# Tuning a minibinder against a Legionella anti-anti-sigma factor

The target sequence, from a putative anti-anti-sigma factor of Legionella: MNKVDFKPDVDLTFKSVVEVRAKLYQTLMDDKTNLFTLDLSSVKHCDSAGLALLIEARKLCKKSNKAFEVIGMPAETQALAEFCGVKSILQAV

The starting design, a 65-residue minibinder: MSEEERDEFKFLSLVTMINILLQQYFAKDLESYAEEFRKMSPRKRKRTVKKYSKRFQKLLKKLDQ

Folding the sequences together gives this model.
């Protein structure tokens, strides 16, 4: 699939999560389709706050009857997700 | 990374994720969580990580319902 609904180009960290969350919510609420695709290929740094935001995005999609897809997850972010025990719920959806 | 550093990092990551998912925006208190964790015995640190891991898994399960 070539659809990308949200492609953040800033860090997903404690410092940025509130602003990124606001943009994510607006994009998701405006989207009328049944699939929400998040492209993380431009994200350089992600900490546990960023992972929590991704989990929240998945929850919002479920509440809105949308499928949730994450693509382009950087290797560092995948390693952090595995360390925190959330890789399977983020990568498979 | 030492076992102690790994346990602290895991604890702080769990606290962070739980609080954000509960929409409590508490970043200002993360340092006090770390200070309290460092005062614990190694055995209590292990129990605390296990406790927060269980709490986090329960929260994730609720989000899927």
């Amino acid at each position: 699939m070539n659809k990308v609904d949200f492609k953040p180009d800033v860090d997903l960290t404690f410092k940025s999560v509130v602003e990124v969350r606001a943009k994510l919510y607006q994009t998701l609420m405006d989207d009328k389709t049944n699939l929400f695709t998040l492209d993380l290929s431009s994200v350089k740094h992600c900490d546990s706050a960023g992972l929590a935001l991704l989990i929240e995005a998945r929850k919002l999609c479920k509440k809105s009857n949308k499928a949730f897809e994450v693509i382009g997850m950087p290797a560092e972010t995948q390693a952090l997700a595995e360390f925190c025990g959330v890789k399977s719920i983020l990568q498979a959806v | 990374m030492s076992e102690e550093e790994r346990d602290e990092f895991k604890f702080l990551s769990l606290v962070t994720m739980i609080n954000i998912l509960l929409q409590q925006y508490f970043a200002k208190d993360l340092e006090s969580y770390a200070e309290e964790f460092r005062k614990m015995s190694p055995r209590k640190r292990k129990r605390t990580v296990k406790k927060y891991s269980k709490r986090f898994q329960k929260l994730l399960k609720k989000l899927d319902q």

The site is mostly helical and largely nonpolar. The binder's first helix lies across target S48, A49 and A52 and reaches target L80, F83 and C84. Its third helix meets target I55, V86 and I89, beside a positively charged edge formed by R58, K59 and K62.

Nothing here is measured: all structures and outcomes are computed predictions. Each mutant carries one or more binder swaps and is compared with the parent, the best design so far. Swaps carry forward only when a mutant becomes the parent.

## 1. F56→L

Does the F56→L mutant hold the target more tightly?

Result: Seemingly not; its predicted grip loosens. In helix 3, binder F56 rests against target V86, whereas the smaller leucine only grazes V86 and C84. New contacts from binder M17 and Q57 apparently fail to compensate in this parent.

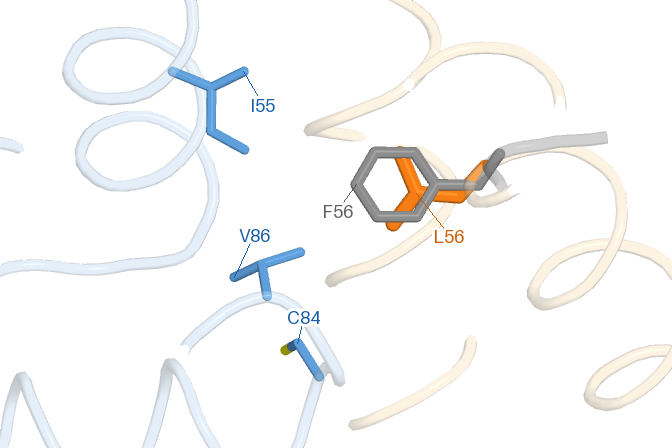
F56→L near target I55, C84 and V86, with the old side chain gray, the new one orange and target residues blue. Here and below, any dashes link polar atoms that lie close in one sampled model; only those that persist from model to model count as bonds in the text.

## 2. S2→T/M17→I

Does S2→T/M17→I strengthen binding?

Result: No, predicted binding gets much weaker. Binder position 2 has no steady target contact, and isoleucine at 17, in helix 1, touches target S48, A52 and C84 as methionine does. Elsewhere, binder L21 loses target A52, binder Y25 loses target V18, and binder F56 gains target I55. The branched side chain may shift the packing, though neither swap is isolated.

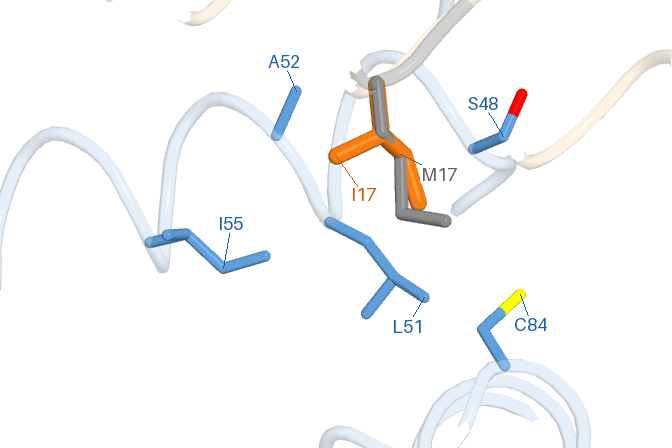
M17→I among target S48, A52 and C84.

## 3. K28→G/L63→I

Would you expect K28→G/L63→I to loosen the binder's hold?

Result: No, the modelled hold is about the same. Binder loop position 28 stays off the target, and either side chain at 63 leans on target K59. Binder Y25 gains a hydrogen bond to target E56, while binder L21 loses target A52.

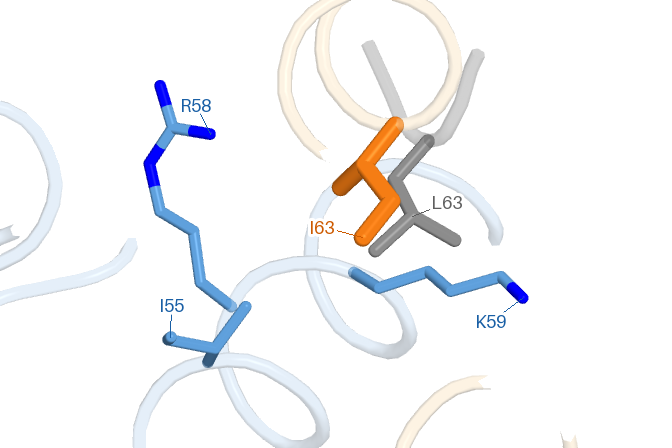
L63→I beside target I55, R58 and K59.

## 4. F9→L/K10→W

Does F9→L/K10→W give a tighter grip?

Result: Seemingly not; the computed grip loosens. In the parent, binder F9 and K10 both touch target F83, and K10 hydrogen-bonds to its backbone. The mutant sits differently, with L9 off the target and W10 against target E56 and K59. Losing the F83 anchor plausibly explains the setback.

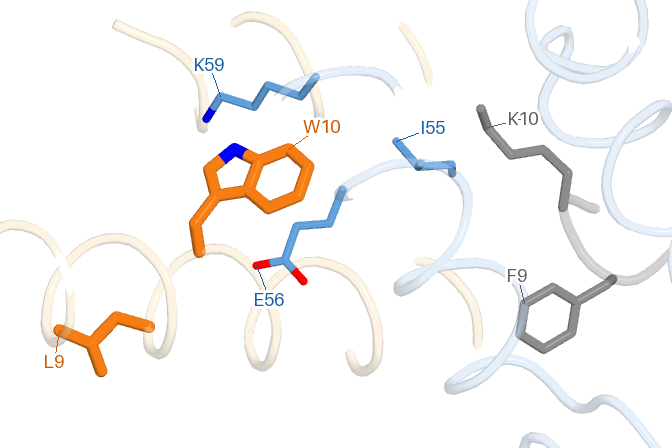
F9→L/K10→W with target I55, E56 and K59, the old binder laid onto the new pose.

## 5. Y25→N/L63→I

Does Y25→N/L63→I make binding stronger?

Result: Yes, predicted binding strengthens, and this mutant becomes the parent. Binder loop position 25 gives up target V18, binder I63 keeps target K59, and the backbone of binder I20 gains a hydrogen bond to target R21. Since L63→I also appears in a neutral mutant, Y25→N is the likelier contributor, perhaps by letting the loop resettle, but it is not tested alone.

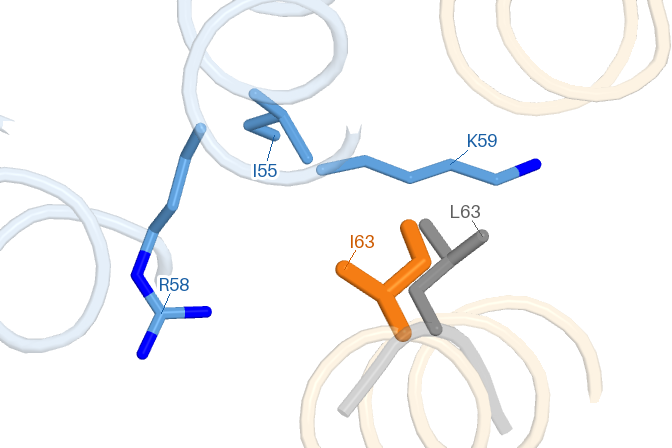
L63→I near target I55, R58 and K59.

## 6. M17→I/Y33→M

Would you expect M17→I/Y33→M to weaken the hold?

Result: Yes, the predicted hold loosens sharply. Binder position 33, in helix 2, has no steady target contact. Binder I17 adds target L51, but the bond to target R21 disappears. As in mutant 2, binder L21 leaves target A52 and binder F56 meets target I55, suggesting a similar rearrangement.

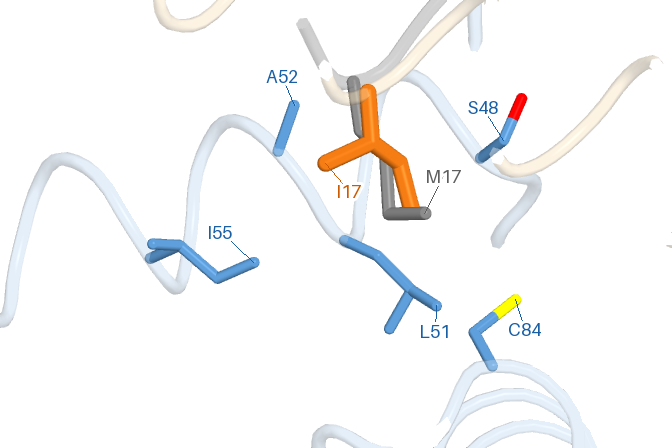
M17→I among target S48, L51, A52 and C84.

## 7. A27→K/F56→L

Does the A27→K/F56→L mutant hold on more tightly?

Result: Seemingly yes; its predicted grip tightens, making it the new parent. Binder loop position 27 lets go of target F14. This time binder L56 sits properly against target V86, while binder M17 reaches target L51 and binder Q57 hydrogen-bonds to the backbone of target G85. Those last gains also occur in mutant 1, so the difference may lie in leucine's better seating, in K27 or in the inherited swaps.

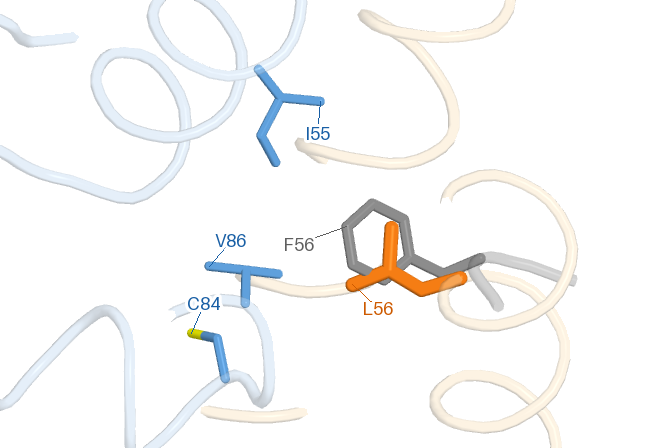
F56→L beside target I55, C84 and V86.

## 8. M17→I

Does M17→I alone strengthen binding?

Result: Yes, computed binding strengthens, and the mutant becomes the parent. Binder I17 keeps target S48, L51, A52 and C84 and drops V86, so contacts alone do not explain the gain. Both earlier mutants with I17 have binder F56, hinting that isoleucine fits better with the smaller L56, although other swaps differ too.

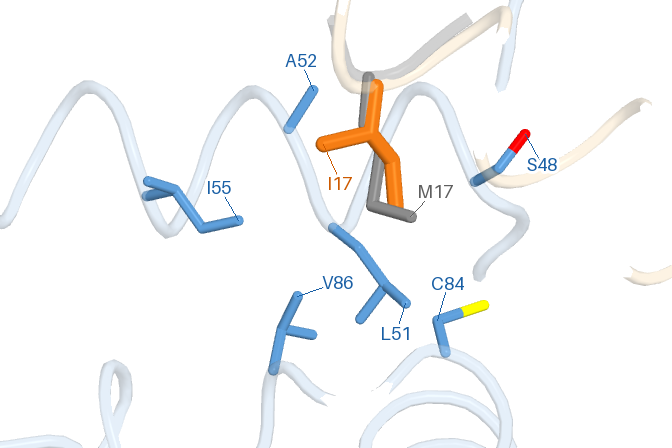
M17→I among target S48, L51, A52, C84 and V86.

## 9. I20→L/E31→D

Would you expect I20→L/E31→D to loosen the grip?

Result: No, the predicted grip is essentially unchanged. In binder helix 1, leucine covers target A49 and A52 as isoleucine does, and these small nonpolar residues seem to accept either shape. Binder position 31 stays off the target.

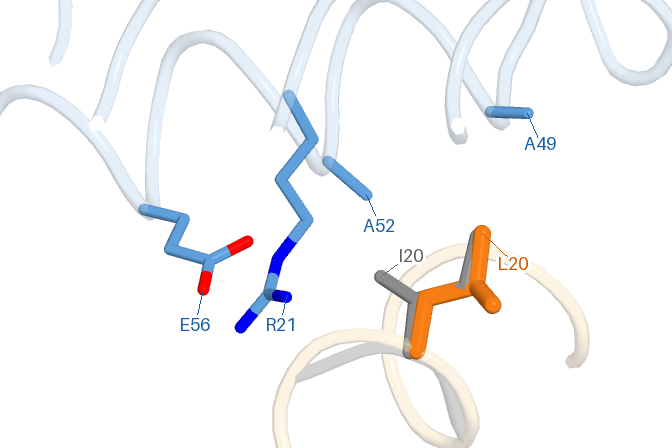
I20→L near target A49 and A52.

## 10. I20→L/D64→N

Does I20→L/D64→N tighten the hold?

Result: Seemingly not; the modelled hold stays similar. Binder L20 again preserves the packing. At binder position 64, the salt bridge to target R58 becomes a hydrogen bond and the backbone bond to target K62 survives, so the negative charge appears dispensable.

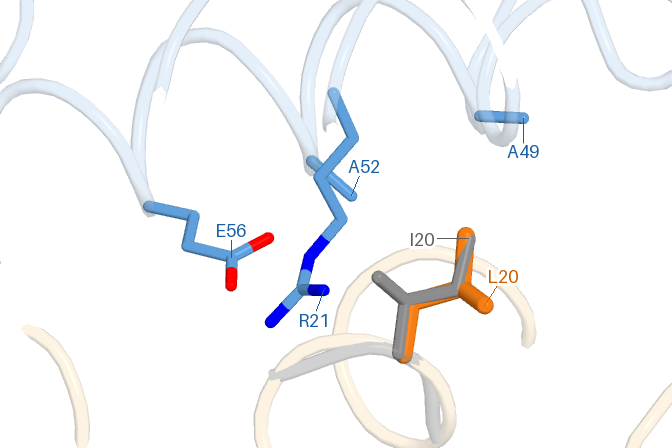
I20→L with target R21, A49, A52 and E56.

## 11. I20→H/I63→D

Does I20→H/I63→D strengthen binding?

Result: No, predicted binding gets far weaker. Binder H20 gives up target A49 and hydrogen-bonds to target E56 and the A52 backbone. Binder D63 still touches target K59, but binder L56 and L60 lose target V86 and I55, respectively. The new polar contacts, including a salt bridge from binder D64 to target K62, probably cannot repay that lost nonpolar packing.

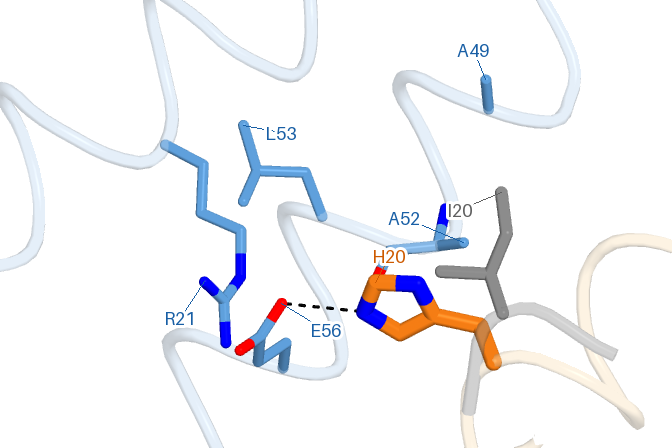
I20→H near target A49, A52 and E56.

## 12. T16→S/L21→F

Would you expect T16→S/L21→F to loosen the hold?

Result: Yes, the computed hold loosens. In helix 1, binder T16 touches target F14, S48 and A49; serine, a methyl group smaller, keeps only F14. Binder F21 extends beyond target I55 to E56 and K59. Either the lost packing or a bulky ring beside charged residues could be responsible.

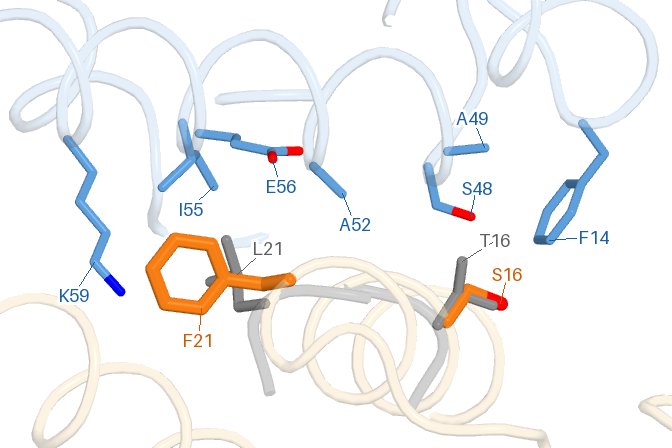
T16→S/L21→F with target F14, S48, A49, I55, E56 and K59.

## 13. F9→W/I17→H

Does the F9→W/I17→H mutant grip more tightly?

Result: Seemingly not; its predicted grip loosens greatly. The binder cannot be placed reliably, so its new contacts are unknown. Polar histidine may suit the patch around target L51 and A52 poorly, and tryptophan may crowd target L80 and F83.

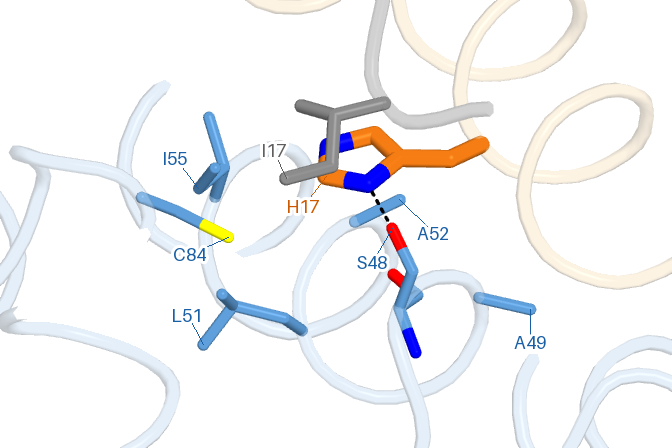
I17→H with target S48, L51, A52 and C84.

## 14. L14→Y/I20→Y

Does L14→Y/I20→Y make binding stronger?

Result: No, predicted binding stays about the same. Binder Y14 settles against target C84, which leucine only brushes. Binder Y20 trades target A49 for L53 and E56, hydrogen-bonding to the latter. Losses may offset these gains: binder I17 leaves target L51 and C84, and binder K10 loses its bond to target F83.

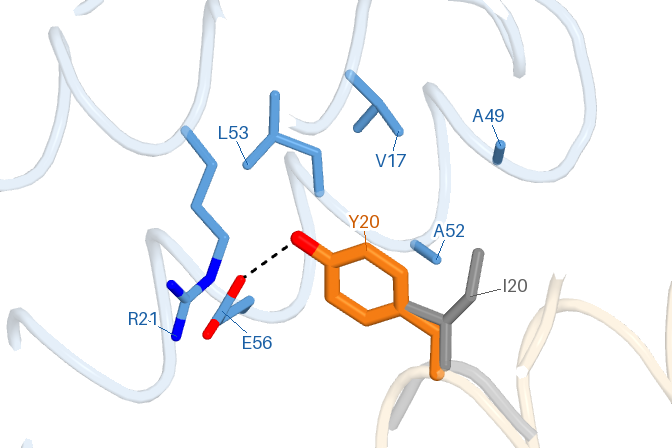
I20→Y near target A49, A52, L53 and E56.

## 15. I17→M/N19→S

Would you expect I17→M/N19→S to weaken the grip?

Result: Yes, the modelled grip loosens. Binder M17 regains target V86, and binder position 19 stays off the target. This agrees with mutant 8: isoleucine seems to suit this parent better, despite methionine's longer reach.

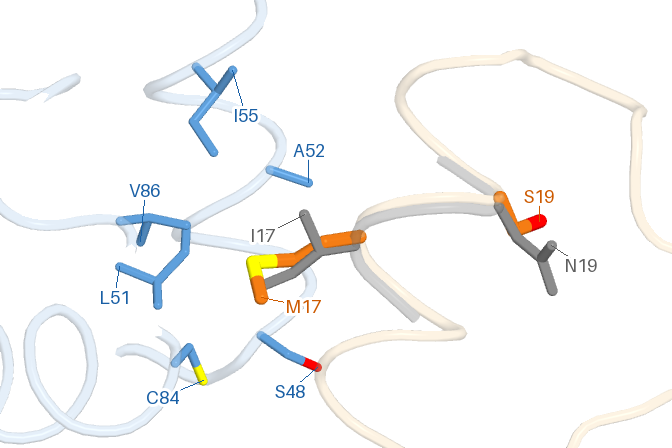
I17→M/N19→S with target L51, A52, C84 and V86.

## 16. L14→G/Q57→W

Does L14→G/Q57→W give a tighter hold?

Result: Seemingly not; the predicted hold is much looser. Neither new residue keeps a steady target contact, and binder Q57's hydrogen bond to target G85 is gone. Glycine may also destabilize the binder's first helix, so either swap could be costly.

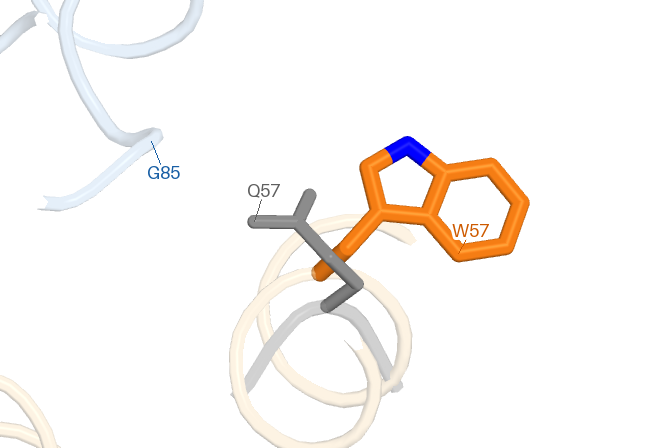
Q57→W beside target G85.

## 17. F9→L

Does F9→L strengthen binding?

Result: No, computed binding stays about the same. Binder L9 loses target L80 but keeps F83, which seems sufficient. That casts suspicion on K10→W in mutant 4, although the parent differs.

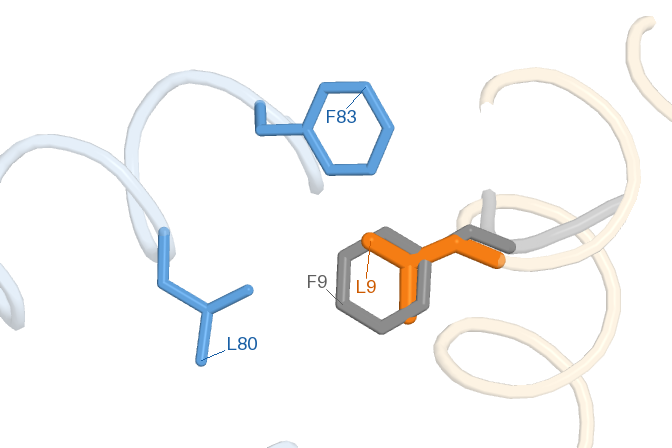
F9→L beside target L80 and F83.

## 18. F26→P

Would you expect F26→P to loosen the hold?

Result: No, the predicted hold stays similar. Binder F26 lies against target F14, and proline gives up that contact. The loop apparently tolerates both the loss and a stiffer backbone.

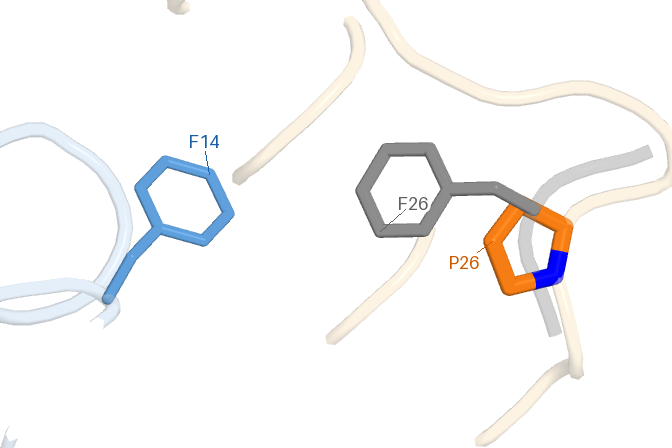
F26→P beside target F14.

## What this target wants

The best design is mutant 8, which carries M17→I/Y25→N/A27→K/F56→L/L63→I and is predicted to bind far better than the start.

Its sequence: MSEEERDEFKFLSLVTIINILLQQNFKKDLESYAEEFRKMSPRKRKRTVKKYSKRLQKLLKKIDQ

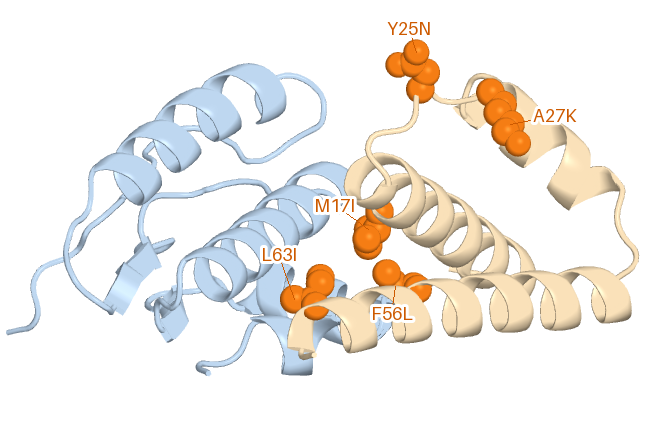
The final complex, target pale blue and binder pale orange, with side chains that differ from the start as orange spheres.

Along binder helix 1, the predictions favor compact side chains over the target patch of S48, A49, L51 and A52: threonine at 16, isoleucine at 17, and isoleucine or leucine at 20, where tyrosine is also tolerated alongside Y14. Binder L21 covers target I55. Target F83 is held by phenylalanine or leucine at binder position 9, together with binder K10.

Along helix 3, they favor leucines at 56 and 60 against target I55, V86 and I89, and glutamine at 57 to bond with the target G85 backbone. An aliphatic residue at 63 suits target K59, and aspartate or asparagine at 64 suits target R58. The binder loop's contacts from positions 25 to 27 appear expendable.

The predictions disfavor trading nonpolar packing for polar contacts. Tryptophan at binder position 10 or 57, glycine at 14, histidine at 17 or 20 and aspartate at 63 all look risky, though each appears only with another swap. Context matters too: I17 and L56 both feature in weaker predicted binders before joining the best one, so a swap is worth retesting once the rest of the interface changes.